Nanobody swaps against the antitoxin HicB

A phenylalanine on a strand was the only aromatic residue in the site examined here, on the antitoxin HicB from Fibrobacter. The rest of the site was spread over strands, loops and helices, and was rich in acidic side chains. All structures and effects on binding below are a prediction model's plausible guesses, and none was measured.

The target sequence: MNYVARFFKDGDGIGVEFPDVPGAFTCADSMEEAKQMAKECLDGVLSVMLDRRDPLPEAKTKADPKRRLFPVFVDERLAIAYSVFEARRGKSAAEISRRMGISRQAYQRLEDPKSSLSVSTLIKLADALGKKLEVRLV

The starting binder, a nanobody (VHH) of 114 residues: QVQLVETGGGLVQPGGSLRLSCTASGFTFSSKKMTWYRQAPGKQRELVAVIASTGKFTNYTDSVRGRFTISRDNTKNMVYLQMNSLKPEDTAVYYCNVHLSNSWGQGTQVTVSS

Predicted complex (target, then binder):
Amino acid sequence: MNYVARFFKDGDGIGVEFPDVPGAFTCADSMEEAKQMAKECLDGVLSVMLDRRDPLPEAKTKADPKRRLFPVFVDERLAIAYSVFEARRGKSAAEISRRMGISRQAYQRLEDPKSSLSVSTLIKLADALGKKLEVRLV
Amino acid sequence: QVQLVETGGGLVQPGGSLRLSCTASGFTFSSKKMTWYRQAPGKQRELVAVIASTGKFTNYTDSVRGRFTISRDNTKNMVYLQMNSLKPEDTAVYYCNVHLSNSWGQGTQVTVSS
């Protein structure tokens, strides 16, 4: 999961904006700091959006180094938690937890980006949601 | 413990100006990026402006760009928001914060009404 950031110079500093993630913007004193702040900004905004149960933003903008448009990867645990939430959208958490043989409270931890999930748990979760699990290392 | 105290809100006519102030304590202020957020009634809190720790670089949400100016004084541990050409849509409670932090003050009410 990634979103494209636009990096631009403003005086001695660097501005960062995410065209596809409203309210995700920051600034930095150098390009090195700007890359770090872009990651922290993206993860922070998406974490808040997940807590609010907002729809995952559509990644429409293409990377283009000539226009200073670079991909920024979402924290992997946050990306997994948001993907699980989106896959469950319109389905009952009570029903999914029942299919998995766990409590509703235990299920809520599977949609929590701070939780650590095993591969075995992800497989069971995908089956319960009626989804296919696809894994890529990029 | 982080403490943030916002002041300078009030009632103003459309087209008017206000200057908000924030006094910060409980952290190394000069090493942190500072922000202003706002929350209108029935809406979610939104990021308005950010300023680098040095004060040399700023960024803004599009709806306030060119009208609002964030600034800071690292000798006084203060951050400011100069709001010009105010519109009714700017009506909200305004909060300062450390960038990407969840520590909030009480905020200061800004009301823009004819």

Numbering runs sequentially along each chain and follows no antibody scheme. Every swap was in the binder, and each round was built on and compared with the best design so far, called the template. The starting design, which was the first template, could not be placed on the target with confidence.

Round 1 made L100→Y in CDR3, where the leucine had no reliable contacts. Once assessed, the binder was predicted to underperform the template. The tyrosine added an aromatic ring and a hydroxyl, but the placement remained uncertain, and the swap was dropped.

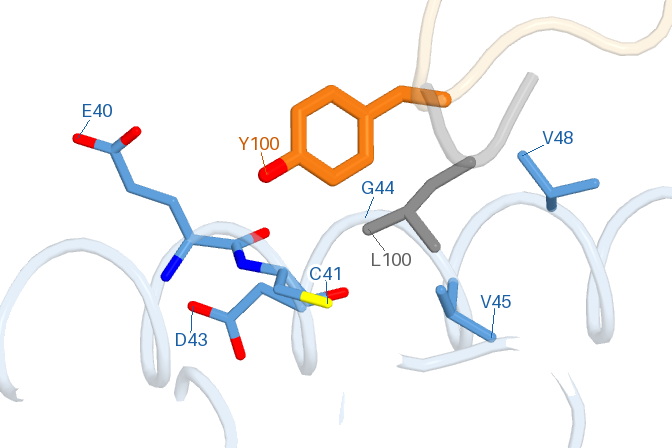
L100→Y near target E40, C41 and G44, with the old binder laid onto the new pose; in close-ups the old side chain is gray, the new one orange and target residues blue. These views use one predicted model apiece and draw its polar contacts as dashes; the text goes by what most predictions agree on, which may be fewer bonds.

Round 2 combined V50→T, I51→P and F57→A, replacing hydrophobic CDR2 residues with no known partners. From what the model said, the set likely diminished binding, and it was discarded. No dependable pose emerged. Proline can distort a strand and alanine gives up a whole ring, but the loss could not be assigned to any single swap.

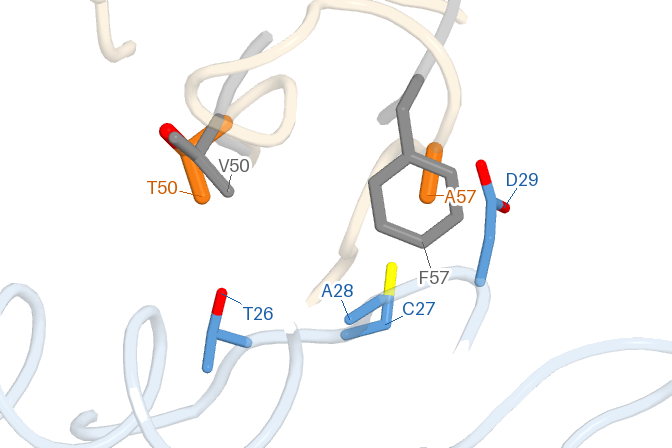
F57→A and V50→T near target T26, C27, A28 and D29, with the old binder laid onto the new pose.

Round 3 tried H99→D in CDR3, where the histidine had no established contact. It seemed from the prediction that the variant bound less strongly than the template, which stayed in place. The binder was still unsettled on the target, so no contact could explain the result.

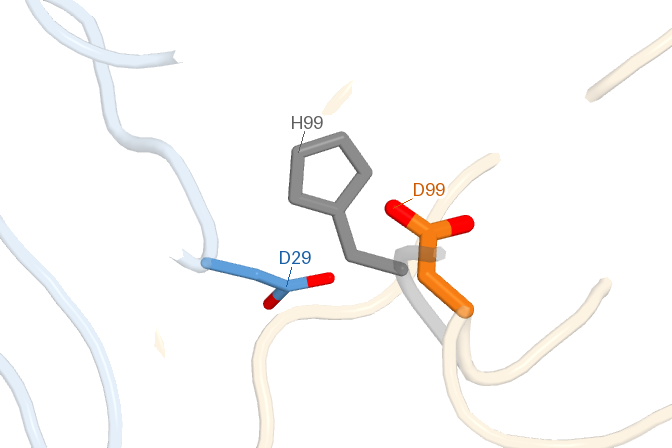
H99→D near target D29, with the old binder laid onto the new pose.

Round 4 made N59→S in CDR2, at an asparagine whose partners were likewise unknown. Carrying the shorter serine, the binder was expected to attach less firmly. It had no trustworthy pose either, and the asparagine was retained.

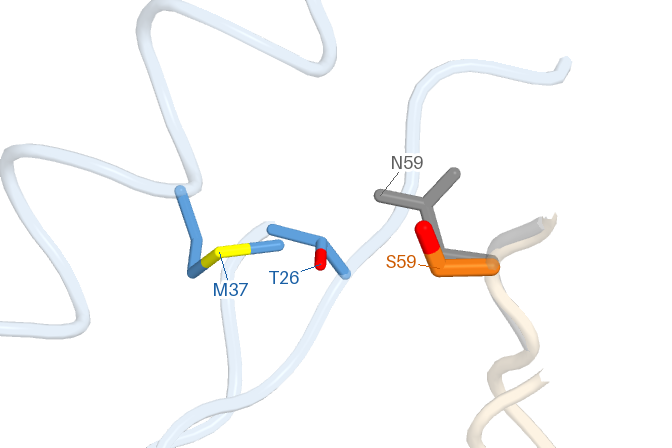
N59→S near target T26 and M37, with the old binder laid onto the new pose.

Round 5 joined F57→Y and N59→K in CDR2 with L100→E in CDR3, none of the old residues having a defined contact. The computed assessment put this binder below the template, and the swaps were set aside. It carried new charges of both signs, but its position was too uncertain to show what either met.

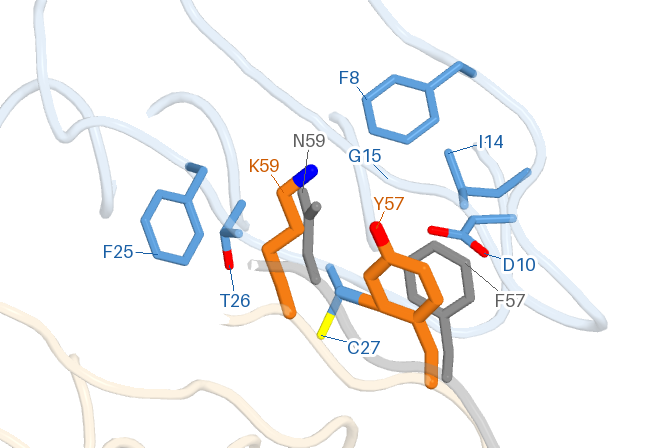
F57→Y and N59→K near target F8, D10, F25, T26 and C27.

Round 6 tested F57→K alone, with the phenylalanine's place on the target still undefined. According to the model, the swap likely had little effect on binding, and the template was kept. A positive charge might have suited an acidic surface, but it brought no convincing pose. A tie between two unplaced binders said little about this position.

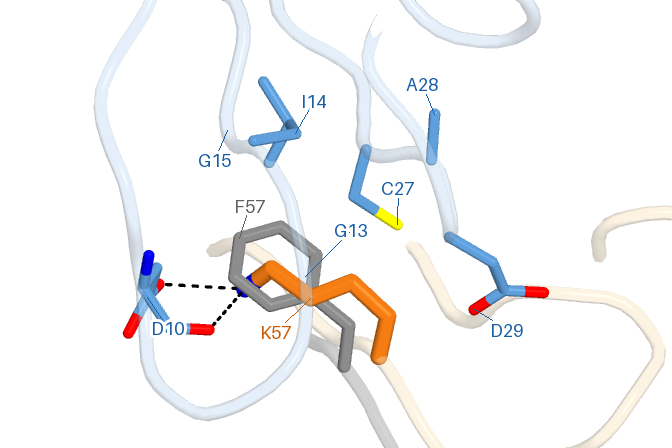
F57→K near target D10, G13, C27 and D29.

Round 7 made I51→M, T54→V and F57→L, all at CDR2 residues without assigned partners. The variant appeared in the prediction to bind less strongly than the template and was not taken further. The new side chains were all nonpolar, and the binder again found no clear position, which left the cause open.

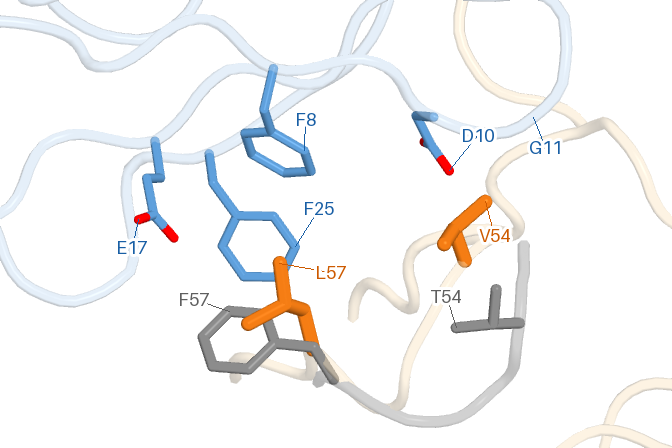
F57→L and T54→V near target F8, D10, E17 and F25, with the old binder laid onto the new pose.

Round 8 brought together K33→Q in CDR1, T54→S in CDR2 and L100→Y in CDR3, where none of the old residues had reliable contacts. With these swaps, the binder was predicted to attach more firmly, and it became the template. It now had a credible pose. Binder Q33 hydrogen-bonded to target T26 and the backbone of C27, and lay against M37. Binder S54 hydrogen-bonded to target D29, while binder Y100 bonded to the backbone of target F25 and rested on C41.

A glutamine amide can both donate and accept hydrogen bonds, which probably suited the backbone of a strand better than lysine did. Still, no single swap could take the credit. L100→Y had lost ground by itself in round 1, so any benefit from the tyrosine apparently depended on its companions.

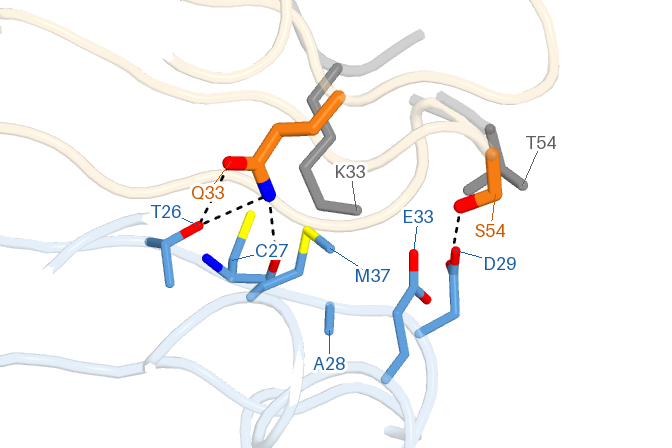
K33→Q and T54→S near target T26, C27, D29, E33 and M37.

Round 9 made S53→K, S54→L and Y100→F. Binder S53 had only grazed target D29 and E33, S54 had bonded to D29, and Y100 had engaged target F25 and C41. On assessment, the binder was predicted to perform like the template, and the swaps were not adopted. K53 formed a salt bridge with target E33, L54 merely brushed D29, and F100 kept the packing on C41 without the backbone bond. The salt bridge may have offset the lost hydrogen bonds, or none of these interactions may have mattered much.

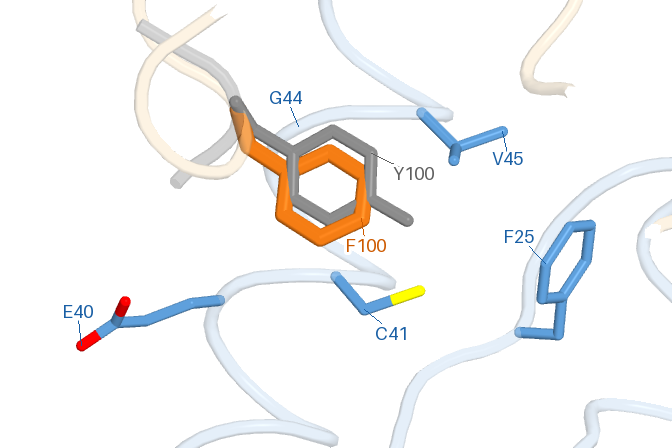
Y100→F near target F25, E40, C41, G44 and V45.

Round 10 tried S31→T in CDR1, at a serine with no consistent contact with the target. The model suggested that binding was likely unaffected, and the template stood. The threonine found no lasting partner either, so its extra methyl presumably lay outside the interface.

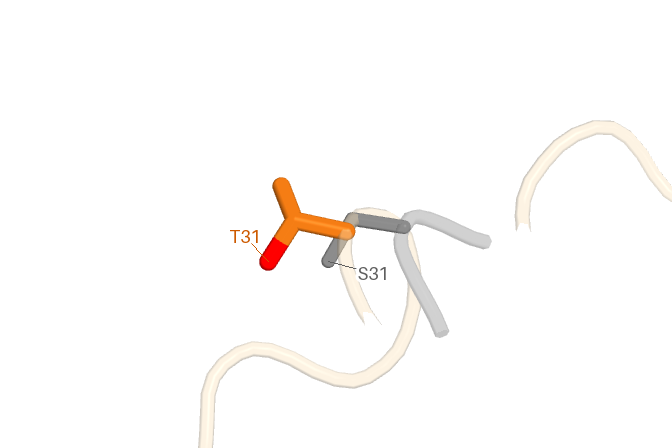
S31→T, with no target residue close enough to be drawn.

Round 11 returned to N59→S. In this template, binder N59 lay against target F25 and hydrogen-bonded to the backbone of T26. The variant seemed, as modelled, to bind less strongly, and it was rejected. The binder could no longer be placed reliably. Serine was probably too short to reach the strand backbone and cover the phenylalanine as asparagine had. The same swap had also fared worse in round 4.

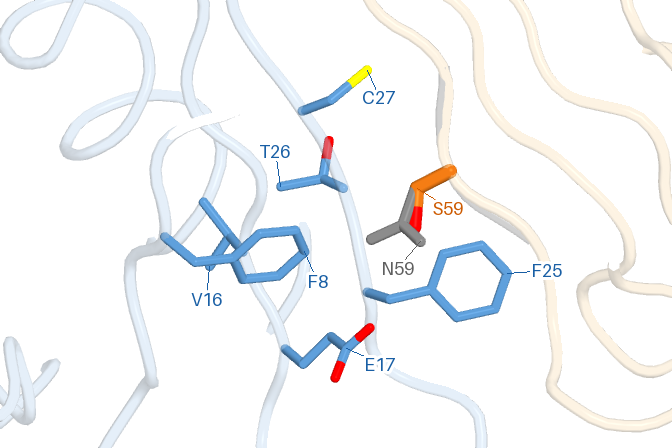
N59→S near target F25, T26 and C27, with the variant laid onto the earlier design's pose.

Round 12 made Q33→W, replacing the glutamine that bonded to target T26 and C27 and leaned on M37. Bearing tryptophan, the binder was expected to hold less firmly, so the glutamine stayed. Here too the pose became uncertain. The bulky indole may not have fitted between the strand and the helix, and it lacked the amide's ability to accept a hydrogen bond.

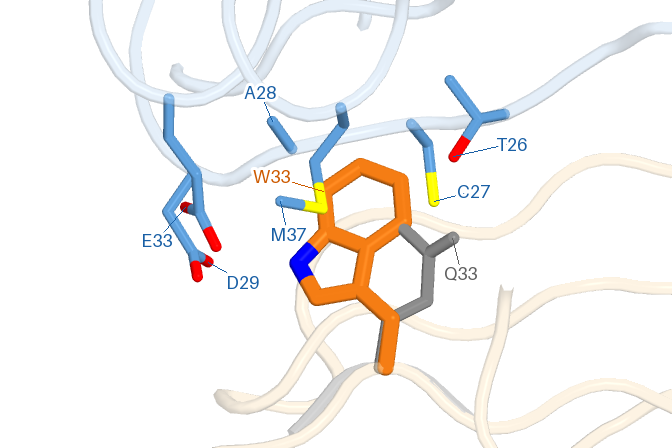
Q33→W near target T26, C27 and M37, with the variant laid onto the earlier design's pose.

Round 13 tested I51→Q in CDR2, where the isoleucine had made only glancing contact with target C27. The assessment predicted that this binder outperformed the template, and it took over that role. Q51 had no persistent contact with the target, although binder Q44, in the framework, now rested against target D54. The swap may have adjusted CDR2 or the seating of the whole binder, but its own contacts did not explain the gain.

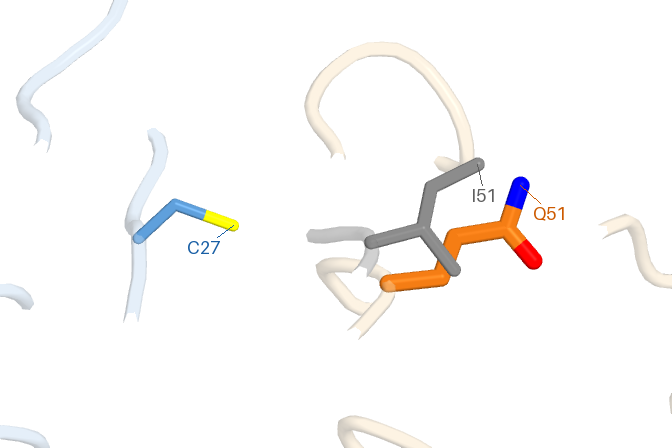
I51→Q near target C27.

Round 14 revisited H99→D, with binder H99 now hydrogen-bonded to target E40. From what the model said, the swap likely enhanced binding by a large margin, and it entered the template. D99 only skimmed target M37 and E40. The contacts did not account for this, since a hydrogen bond was lost and an acid came near another acid. Perhaps the smaller side chain let CDR3 sit better in this pose. The same swap had been unfavorable in the unplaced binder of round 3, so its value depended on the surrounding sequence.

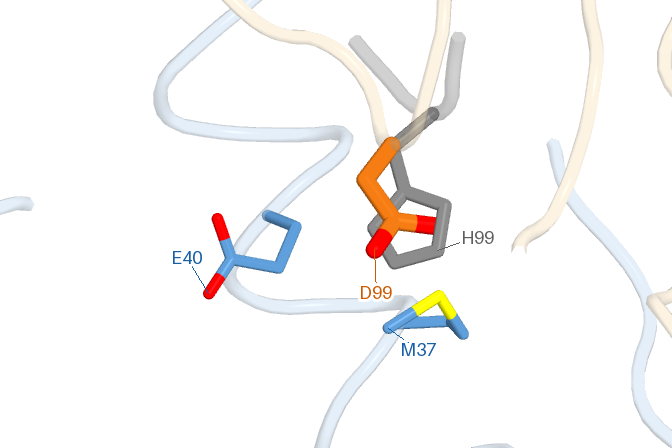
H99→D near target M37 and E40.

Round 15 combined S54→T, D99→N and Y100→F. Binder S54 had bonded to target D29, D99 had lightly touched M37 and E40, and Y100 had by now bonded to target T26 while packing against E40 and C41. The variant appeared to bind less strongly in the prediction, and the template was unchanged. T54 kept the bond to D29, N99 gained one to E40, and F100 lay against T26, E40 and C41 without a hydrogen bond. Elsewhere, binder Q44 and N102 gained bonds to target R52 and D51, respectively. Losing the tyrosine hydroxyl or the aspartate charge might have outweighed these additions, but the swaps were not tested separately.

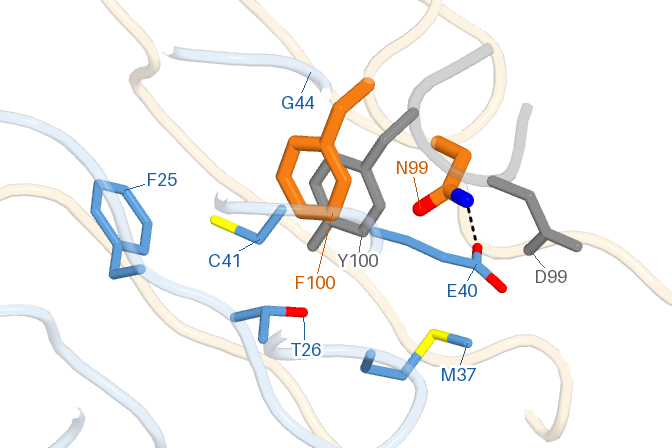
Y100→F and D99→N near target F25, T26, M37, E40 and C41.

The best design overall was the template from round 14, carrying K33→Q, I51→Q, T54→S, H99→D and L100→Y. It was predicted to bind far better than the start, with moderate confidence in the modelled interface.

Its sequence: QVQLVETGGGLVQPGGSLRLSCTASGFTFSSKQMTWYRQAPGKQRELVAVQASSGKFTNYTDSVRGRFTISRDNTKNMVYLQMNSLKPEDTAVYYCNVDYSNSWGQGTQVTVSS

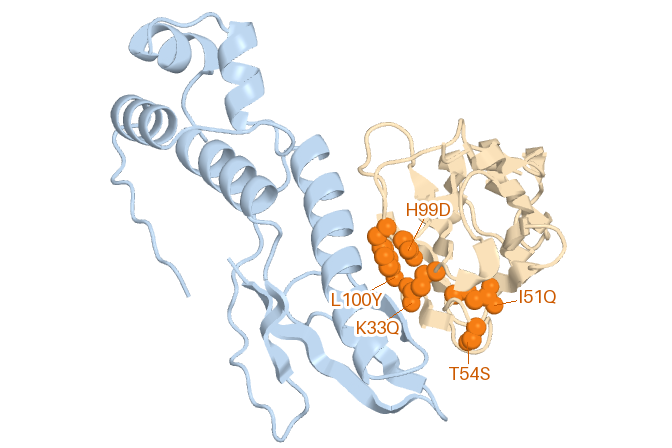
The whole final complex, with the target pale blue, the binder pale orange and side chains that differ from the start as orange spheres.

The predictions favored a binder that covered target F25 and offered hydrogen bonds along the strand through T26 and C27. Binder L47, V50, N59 and T61 packed against that phenylalanine, and the amides of Q33 and N59 bonded to the strand. Those amides had the clearest support, since tryptophan at 33 or serine at 59 each cost the pose. Binder F57 lay over target D12, G13, C27 and D29, and Q44 rested on target R52, though neither was changed in a well-placed binder.

At binder position 100, the favored residue was a tyrosine, with its ring against the helix at target E40 and C41 and a hydrogen bond to the strand. A small hydroxyl side chain at 54 suited target D29, although neither choice was shown to be essential. Aspartate at 99 and glutamine at 51 each improved the prediction with little or no direct contact, and position 31 tolerated a conservative change. The predictions argued against bulk at 33, against shortening 59, and against choosing residue 99 simply to bond with target E40.